# Changing a minibinder for the YtcD regulator

The target is the putative HTH-type transcriptional regulator YtcD from Nocardia.

Target sequence: MNPDDEQRHAHDIALRVFAVVSTKWALRVLEEIDSGRHRFRELHRAVQGISFKMLTQTLRDLENHGLITRFDHHTPNPHVDYTLTTPGTELLTTVHTLCTWSRTHLDHLLATPAHRPEPTDQPDVIGPR

Starting binder: NPLIDAAAYIGEKLGDRSDDARELGRLARELKRNENDDSPEENAKFKKLIKLFFKIVFRLMSQ

Backbone model:
Amino acid sequence: MNPDDEQRHAHDIALRVFAVVSTKWALRVLEEIDSGRHRFRELHRAVQGISFKMLTQTLRDLENHGLITRFDHHTPNPHVDYTLTTPGTELLTTVHTLCTWSRTHLDHLLATPAHRPEPTDQPDVIGPR
Amino acid sequence: NPLIDAAAYIGEKLGDRSDDARELGRLARELKRNENDDSPEENAKFKKLIKLFFKIVFRLMSQ
């Protein structure tokens, strides 16, 4: 992959992450689909507080960004299923990894003396900011 | 929402050292309090939380 392709690929990933994380409900809806909920009413019940209108809009936005697939089953029992695409699954994993990393990285910084003067060798001077 | 939880944690740990982290924590607590609220105002708060979250995380990554 040449440098221009790498930058374009990174830009596309960033746009998908931003699309998901910029709405309150999108990540929660993705998580519930990943958990095995595929029908609109299942999702509405699982995502407490979401309106039918907002769930409809969220599902459309997710489909438009290629993160879920809407499959319309037909006769004899018409219904619609929503499933994650490969990018949708990978995005969800990436967001969870980022959240875990942020917590773990912060714990490391707070536990590491690199953010403070050396405590045992310096009298009365303890970690100014 | 795991992003809100992460934001709350950052606010708890860094709020005394950064105005951005303090604001992030405030937004996270408000959003948690109203987590079942589907209003446009709550969605706007979430967008602000996300922008601050990534600003702080990228700053931490660059240190």

Every structure here, and every gain, loss or tie in binding, is a computational estimate rather than a measurement.

## Round 1

In the starting design, the first parent, binder Asn1 grazes target Lys24 and Leu27. Binder Asp38 hydrogen-bonds to target Trp25 and Ser51 and rests against Met54. Is N1D/D38S likely to harm binding?

Prediction: Yes, likely harmful. No reliable bound structure emerges, though serine may be too short to reproduce the aspartate's hydrogen bonds.

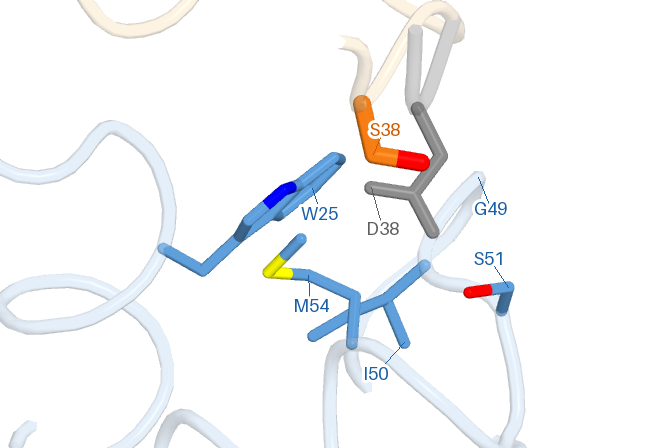
Binder change D38S, with the old side chain gray, the new one orange, and target residues including Trp25, Ser51 and Met54 blue. In every panel, a dashed line is a polar contact in that particular model; the discussion ignores those that don't recur across predictions.

## Round 2

Binder Tyr9 lies against target Arg103 and Leu106 and hydrogen-bonds to Asp107. Binder Ile10 skims target Leu106, while Asp38 holds target Trp25 and Ser51. True or false: Y9H/I10K/D38G would boost affinity.

Prediction: False; computed affinity goes down. The new contacts are uncertain. Glycine removes a hydrogen-bonding side chain and lysine puts charge near a leucine, but any of the three changes could be responsible.

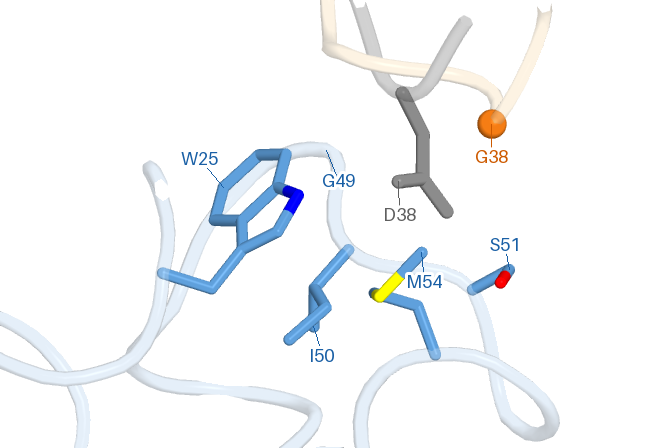
D38G, laid onto the parent's pose, near target Trp25, Ser51 and Met54.

## Round 3

Binder Pro2 sits against target His96. Binder Asn1 only brushes target Lys24 and Leu27, as binder Lys47 does target Ser22. Is N1M/P2T/K47T worth pursuing for binding?

Prediction: Not for binding; it is expected to be about unchanged, so the parent stays. Met1 finds no lasting partner, Thr2 grazes target Cys99, and Thr47 hydrogen-bonds to the backbone of target Ser22. Binder Ile50 also meets that serine, and binder Glu35 gains a backbone hydrogen bond with target Arg28. These additions may offset the lost proline contact.

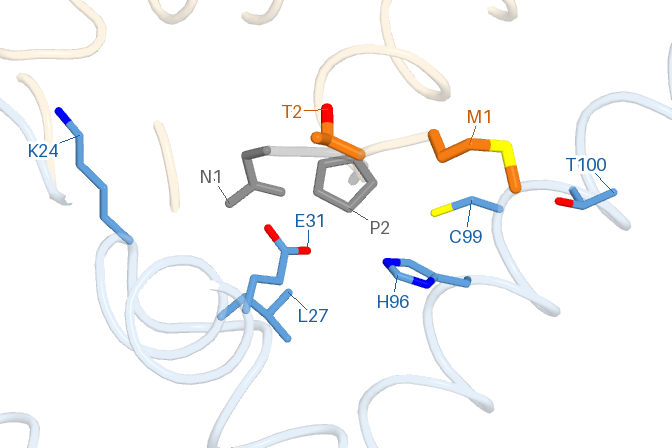
P2T and N1M, with target Lys24, Leu27, His96 and Cys99.

## Round 4

Binder Lys13, in helix 1, leans on target Leu106 and Leu110, and binder Asn34 lightly touches target Lys24. Does K13W/N34Y bind more tightly than the parent?

Prediction: No, it is expected to bind less tightly. The variant cannot be placed with confidence, so contacts offer no explanation. One or both rings may be too bulky.

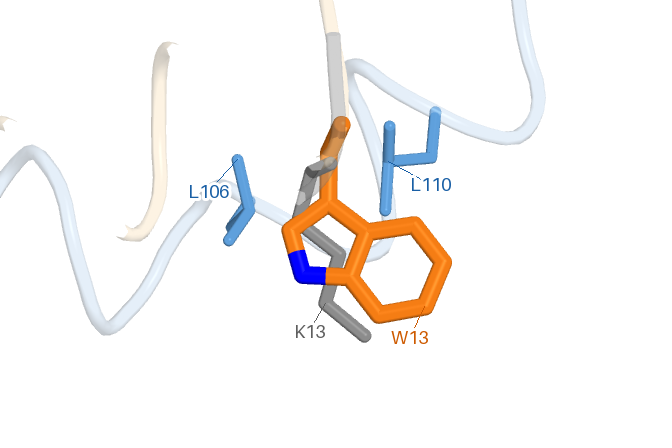
K13W beside target Leu106 and Leu110.

## Round 5

Binder Leu3 nestles among target Val21, Leu27, Val95 and Cys99. Binder Phe46 covers target Ser22, Thr23 and Lys24, and binder Glu35 makes a backbone hydrogen bond with that lysine. Is L3E/E35W/F46V likely to harm binding?

Prediction: Yes, likely harmful, and no dependable pose is found. Burying glutamate in a nonpolar patch is probably costly, and valine offers less surface than phenylalanine, though neither change is tested alone.

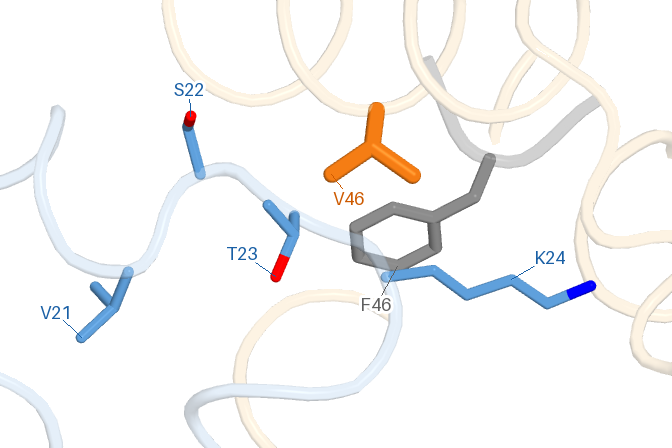
F46V with target Val21, Ser22, Thr23 and Lys24.

## Round 6

Binder Tyr9 hydrogen-bonds to target Asp107, binder Asp37 has a backbone hydrogen bond with target Lys24, and binder Lys47 skims target Ser22. True or false: Y9F/D37N/K47F would raise affinity.

Prediction: False; modelled affinity falls, and the bound arrangement is unresolved. Phenylalanine lacks the hydroxyl that tyrosine offers to target Asp107, which is one possible cause.

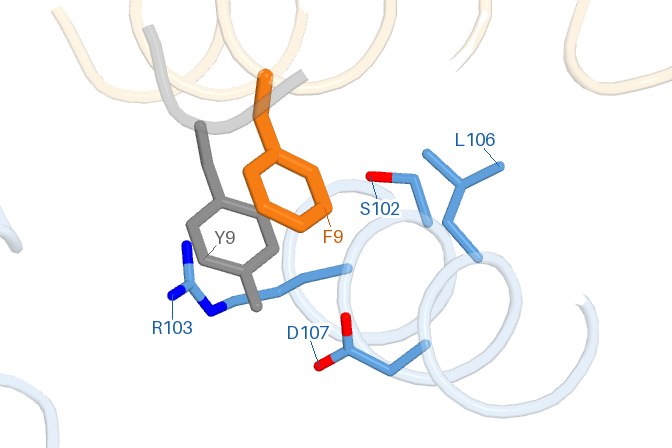
Y9F near target Arg103, Leu106 and Asp107.

## Round 7

Binder Ala8 has no stable target contact, Arg17 sits near the similarly charged target Arg129, and binder Glu35 makes its backbone bond with target Lys24. Is A8I/R17K/E35A worth pursuing?

Prediction: No, it is predicted to bind worse. No trustworthy pose emerges, and the old contacts do not explain the loss: lysine keeps the charge, and alanine can still bond through its backbone.

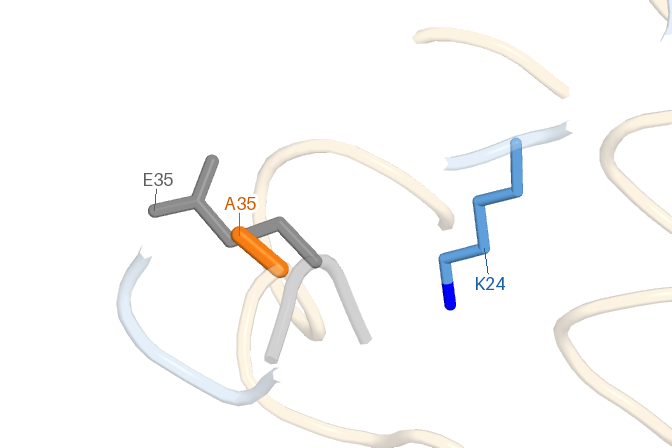
E35A beside target Lys24.

## Round 8

Binder Arg17, in helix 1, lies close to target Arg129, while binder Ile50, in helix 3, presses on target Val21. Does R17L/I50M bind more tightly than the parent?

Prediction: Yes, it is modelled as tighter and becomes the parent. Leu17 has no steady partner, and Met50 rests on target Ser22. Binder Asp38 now also touches target Ile50, and binder Phe54 reaches target Phe18. Relief of charge repulsion, a better fit from flexible methionine, or both could account for the gain.

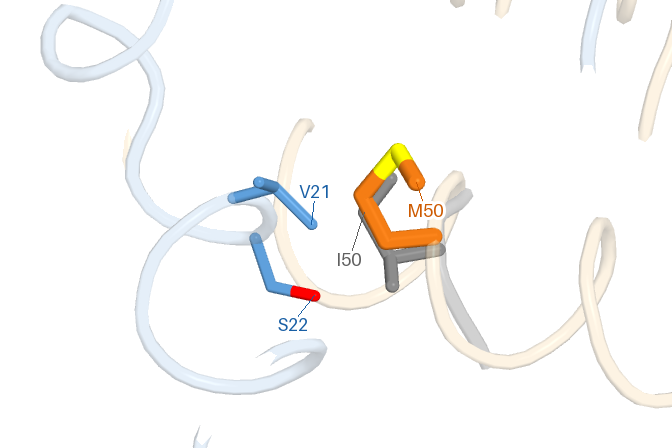
I50M with target Val21 and Ser22.

## Round 9

Binder Tyr9 hydrogen-bonds to target Asp107, and binder Asp38, in the loop, to target Trp25 and Ser51. Is Y9F/D38L likely to harm binding?

Prediction: Yes, likely very harmful. The complex cannot be modelled reliably. Both replacements roughly preserve size but cannot form side-chain hydrogen bonds, suggesting that bulk alone is insufficient at one or both sites.

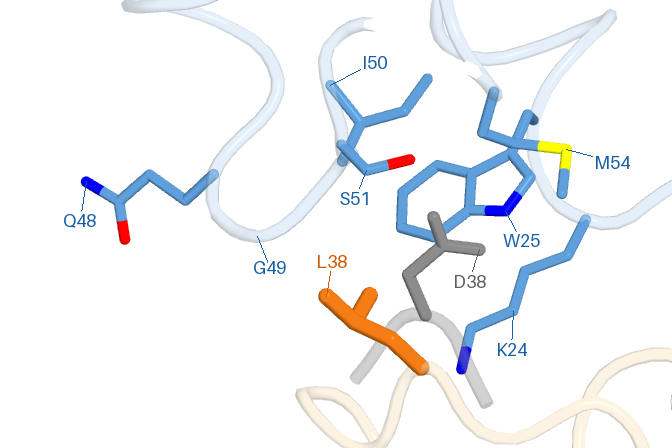
D38L among target Trp25, Ile50, Ser51 and Met54.

## Round 10

Binder Glu35 now makes its backbone bond with target Arg28. In binder helix 3, Glu42 grazes target Lys24, Met61 lies on target Trp101, and Ser62 has no regular contact. True or false: E35P/E42Q/M61A/S62A would boost affinity.

Prediction: False; computed affinity drops sharply, with no convincing pose. Proline restricts the backbone and lacks an amide hydrogen, so it may distort the loop, although the other changes could contribute.

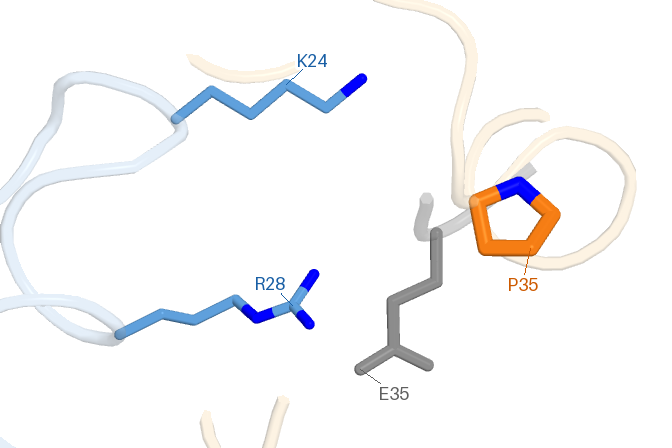
E35P near target Lys24 and Arg28.

## Round 11

Binder Arg22 and Leu31, in helix 2, make no sustained target contact. Binder Phe46 covers target Ser22, Thr23 and Lys24, and binder Met61 meets target Trp101. Is R22K/L31V/F46Y/M61A worth pursuing?

Prediction: Yes, it is expected to bind far better, and all four changes carry forward. Tyr46 keeps the ring's contacts and adds a hydrogen bond to the backbone of target Val21. Ala61 still touches target Trp101, while binder Lys22 and Val31 remain without steady partners. The added hydroxyl is a plausible source of the gain, but it is not isolated.

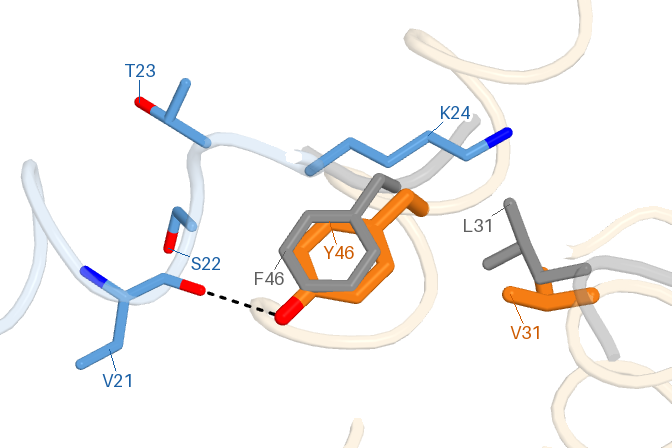
F46Y and L31V, with target Val21, Ser22, Thr23 and Lys24.

## Round 12

Binder Glu35 has a backbone hydrogen bond with target Arg28, and binder Leu60 sits against target Leu109. Does E35R/L60K bind more tightly than the parent?

Prediction: No, it is modelled as far weaker. Arg35 keeps the backbone bond but brings positive charge close to target Arg28, and Lys60 loses the leucine contact. The binder shifts, parting its Pro2 from target Leu27 and its Lys13 from target Leu106. Repulsion and lost nonpolar packing may both matter.

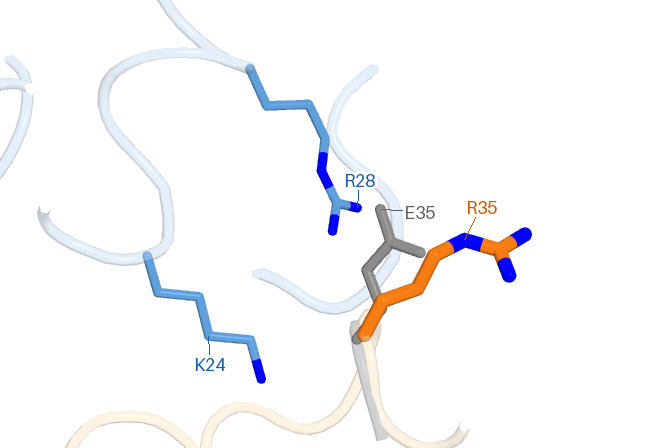
E35R with target Lys24 and Arg28.

## Round 13

Binder Ile10 now rests on target Leu106. Binder Asp38 hydrogen-bonds to target Trp25 and Ser51 and touches target Ile50 and Met54. Is I10G/D38H likely to harm binding?

Prediction: Yes, likely severely harmful, and the binder's placement is uncertain. Glycine removes packing surface and may loosen helix 1, while histidine probably fits poorly where the smaller, charged aspartate sits.

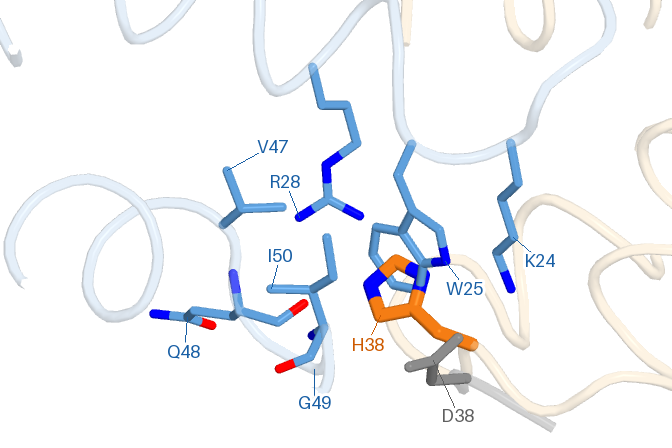
D38H, laid onto the parent's pose, near target Trp25, Gln48 and Ile50.

## Round 14

Binder Glu35 makes its backbone bond with target Arg28. In binder helix 3, Asn43 contacts target Lys24 and Lys47 just reaches target Ser22. True or false: E35A/N43Q/K47Y would raise affinity.

Prediction: True, computed affinity goes up, and this variant becomes the parent. Ala35 keeps the backbone bond, Gln43 stays against target Lys24, and Tyr47 lies on target Phe18 and Ser22. The new aromatic packing may supply the benefit. E35A also appears in the setback of round 7, so its own effect is unclear.

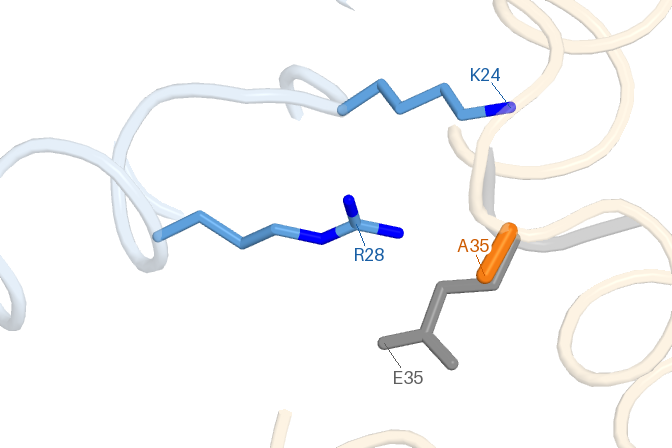
E35A near target Lys24 and Arg28.

## Round 15

Neither binder Asp16, in helix 1, nor binder Arg59, in helix 3, consistently touches the target. Is D16P/R59E worth pursuing?

Prediction: Not for binding, which is predicted to stay about level; the parent is kept. Neither new residue engages the target, which probably explains the tie. Elsewhere, binder Gln63 picks up target Leu109, while binder Lys13 lets go of target Leu110.

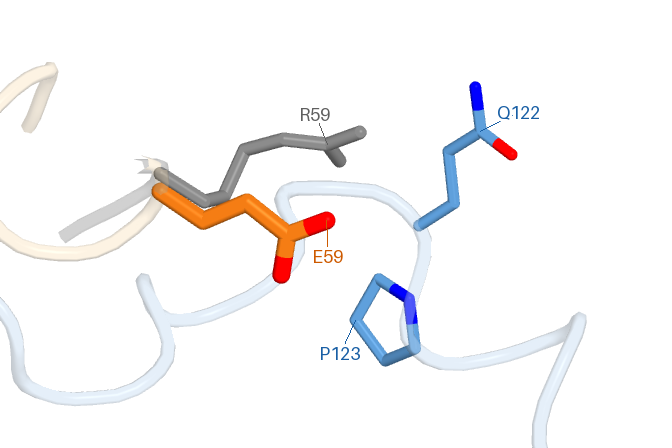
R59E with target Gln122 and Pro123.

## Round 16

Binder Asp19, in helix 2, has no lasting target contact, and binder Glu42, in helix 3, brushes target Lys24. Does D19A/E42P bind more tightly than the parent?

Prediction: No, it is expected to bind much less tightly. Neither new residue holds the target, and the binder moves. Its Asn1 gains hydrogen bonds to the backbone of target Val21 and Ser22, but its Pro2, Leu3 and Ala6 lose target His96, Leu27 and Cys99, respectively. The effect is probably indirect, perhaps through proline disturbing helix 3.

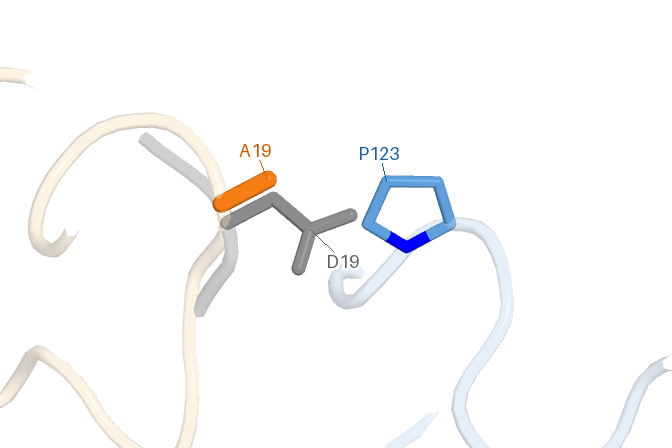
D19A with target Pro123, the parent laid onto the new pose.

## Round 17

Binder Leu3 contacts target Leu27, Val95 and Cys99, and binder Tyr9 hydrogen-bonds to target Asp107. Binder Leu17 has no steady partner, while Asn36 hydrogen-bonds to target Arg28 and touches target Gln48. Is L3F/Y9F/L17K/N36D likely to harm binding?

Prediction: Yes, likely very harmful. Phe3 adds target Val21 and Leu98, Lys17 grazes target Leu110, and binder Val57 and Leu60 gain target Trp101 and Leu109, respectively. However, Phe9 and Asp36 lose the hydrogen bonds to target Asp107 and Arg28. Those losses, perhaps with the restored positive charge at position 17, may outweigh the extra packing.

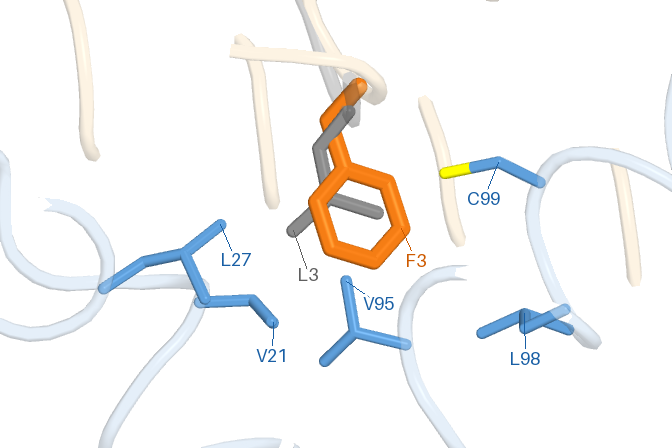
L3F among target Val21, Leu27, Val95, Leu98 and Cys99.

## Which design comes out best?

The round 14 design is predicted to bind far better than the start. It carries R17L/I50M, R22K/L31V/F46Y/M61A and E35A/N43Q/K47Y.

Final binder: NPLIDAAAYIGEKLGDLSDDAKELGRLAREVKRNANDDSPEEQAKYYKLMKLFFKIVFRLASQ

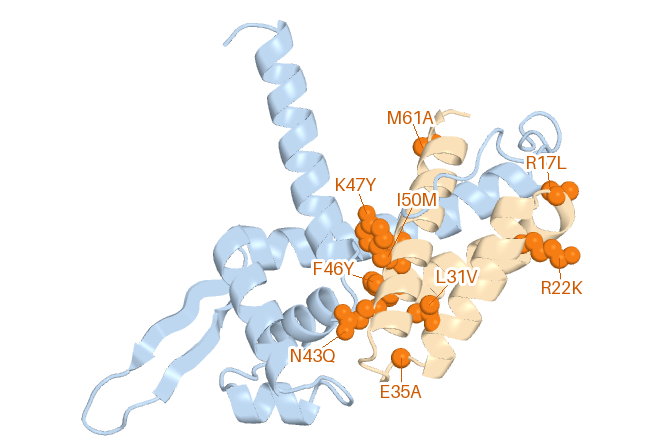
The final complex, with the target pale blue, the binder pale orange, and side chains that differ from the start as orange spheres.

## What does this target want from a binder?

Along binder helix 1, the predictions favor nonpolar packing with a polar anchor. Leu3 fits against target Leu27, Val95 and Cys99, and binder Ile10, Lys13 and Leu14 gather around target Leu106. Tyrosine at binder position 9 supplies both a ring and a hydroxyl for target Asp107.

In the binder loop, they favor Asp38 for its hydrogen bonds to target Trp25 and Ser51. Every variant replacing Asp38 or Tyr9 fares worse, though always alongside other changes. Binder Asn36 hydrogen-bonds to target Arg28, while position 35 works through a backbone bond and can be alanine.

On binder helix 3, the favored design has Tyr46 bonding to the backbone of target Val21, Met50 on target Ser22, and aromatic Tyr47 and Phe54 against target Phe18. Alanine suffices at position 61, beside target Trp101.

With the caution that changes are always tested in groups, the predictions argue against charge at binder positions 3 and 60, positive residues near target Arg28 or Arg129, proline at binder positions 35 and 42, and trading hydrogen bonds for extra nonpolar contact.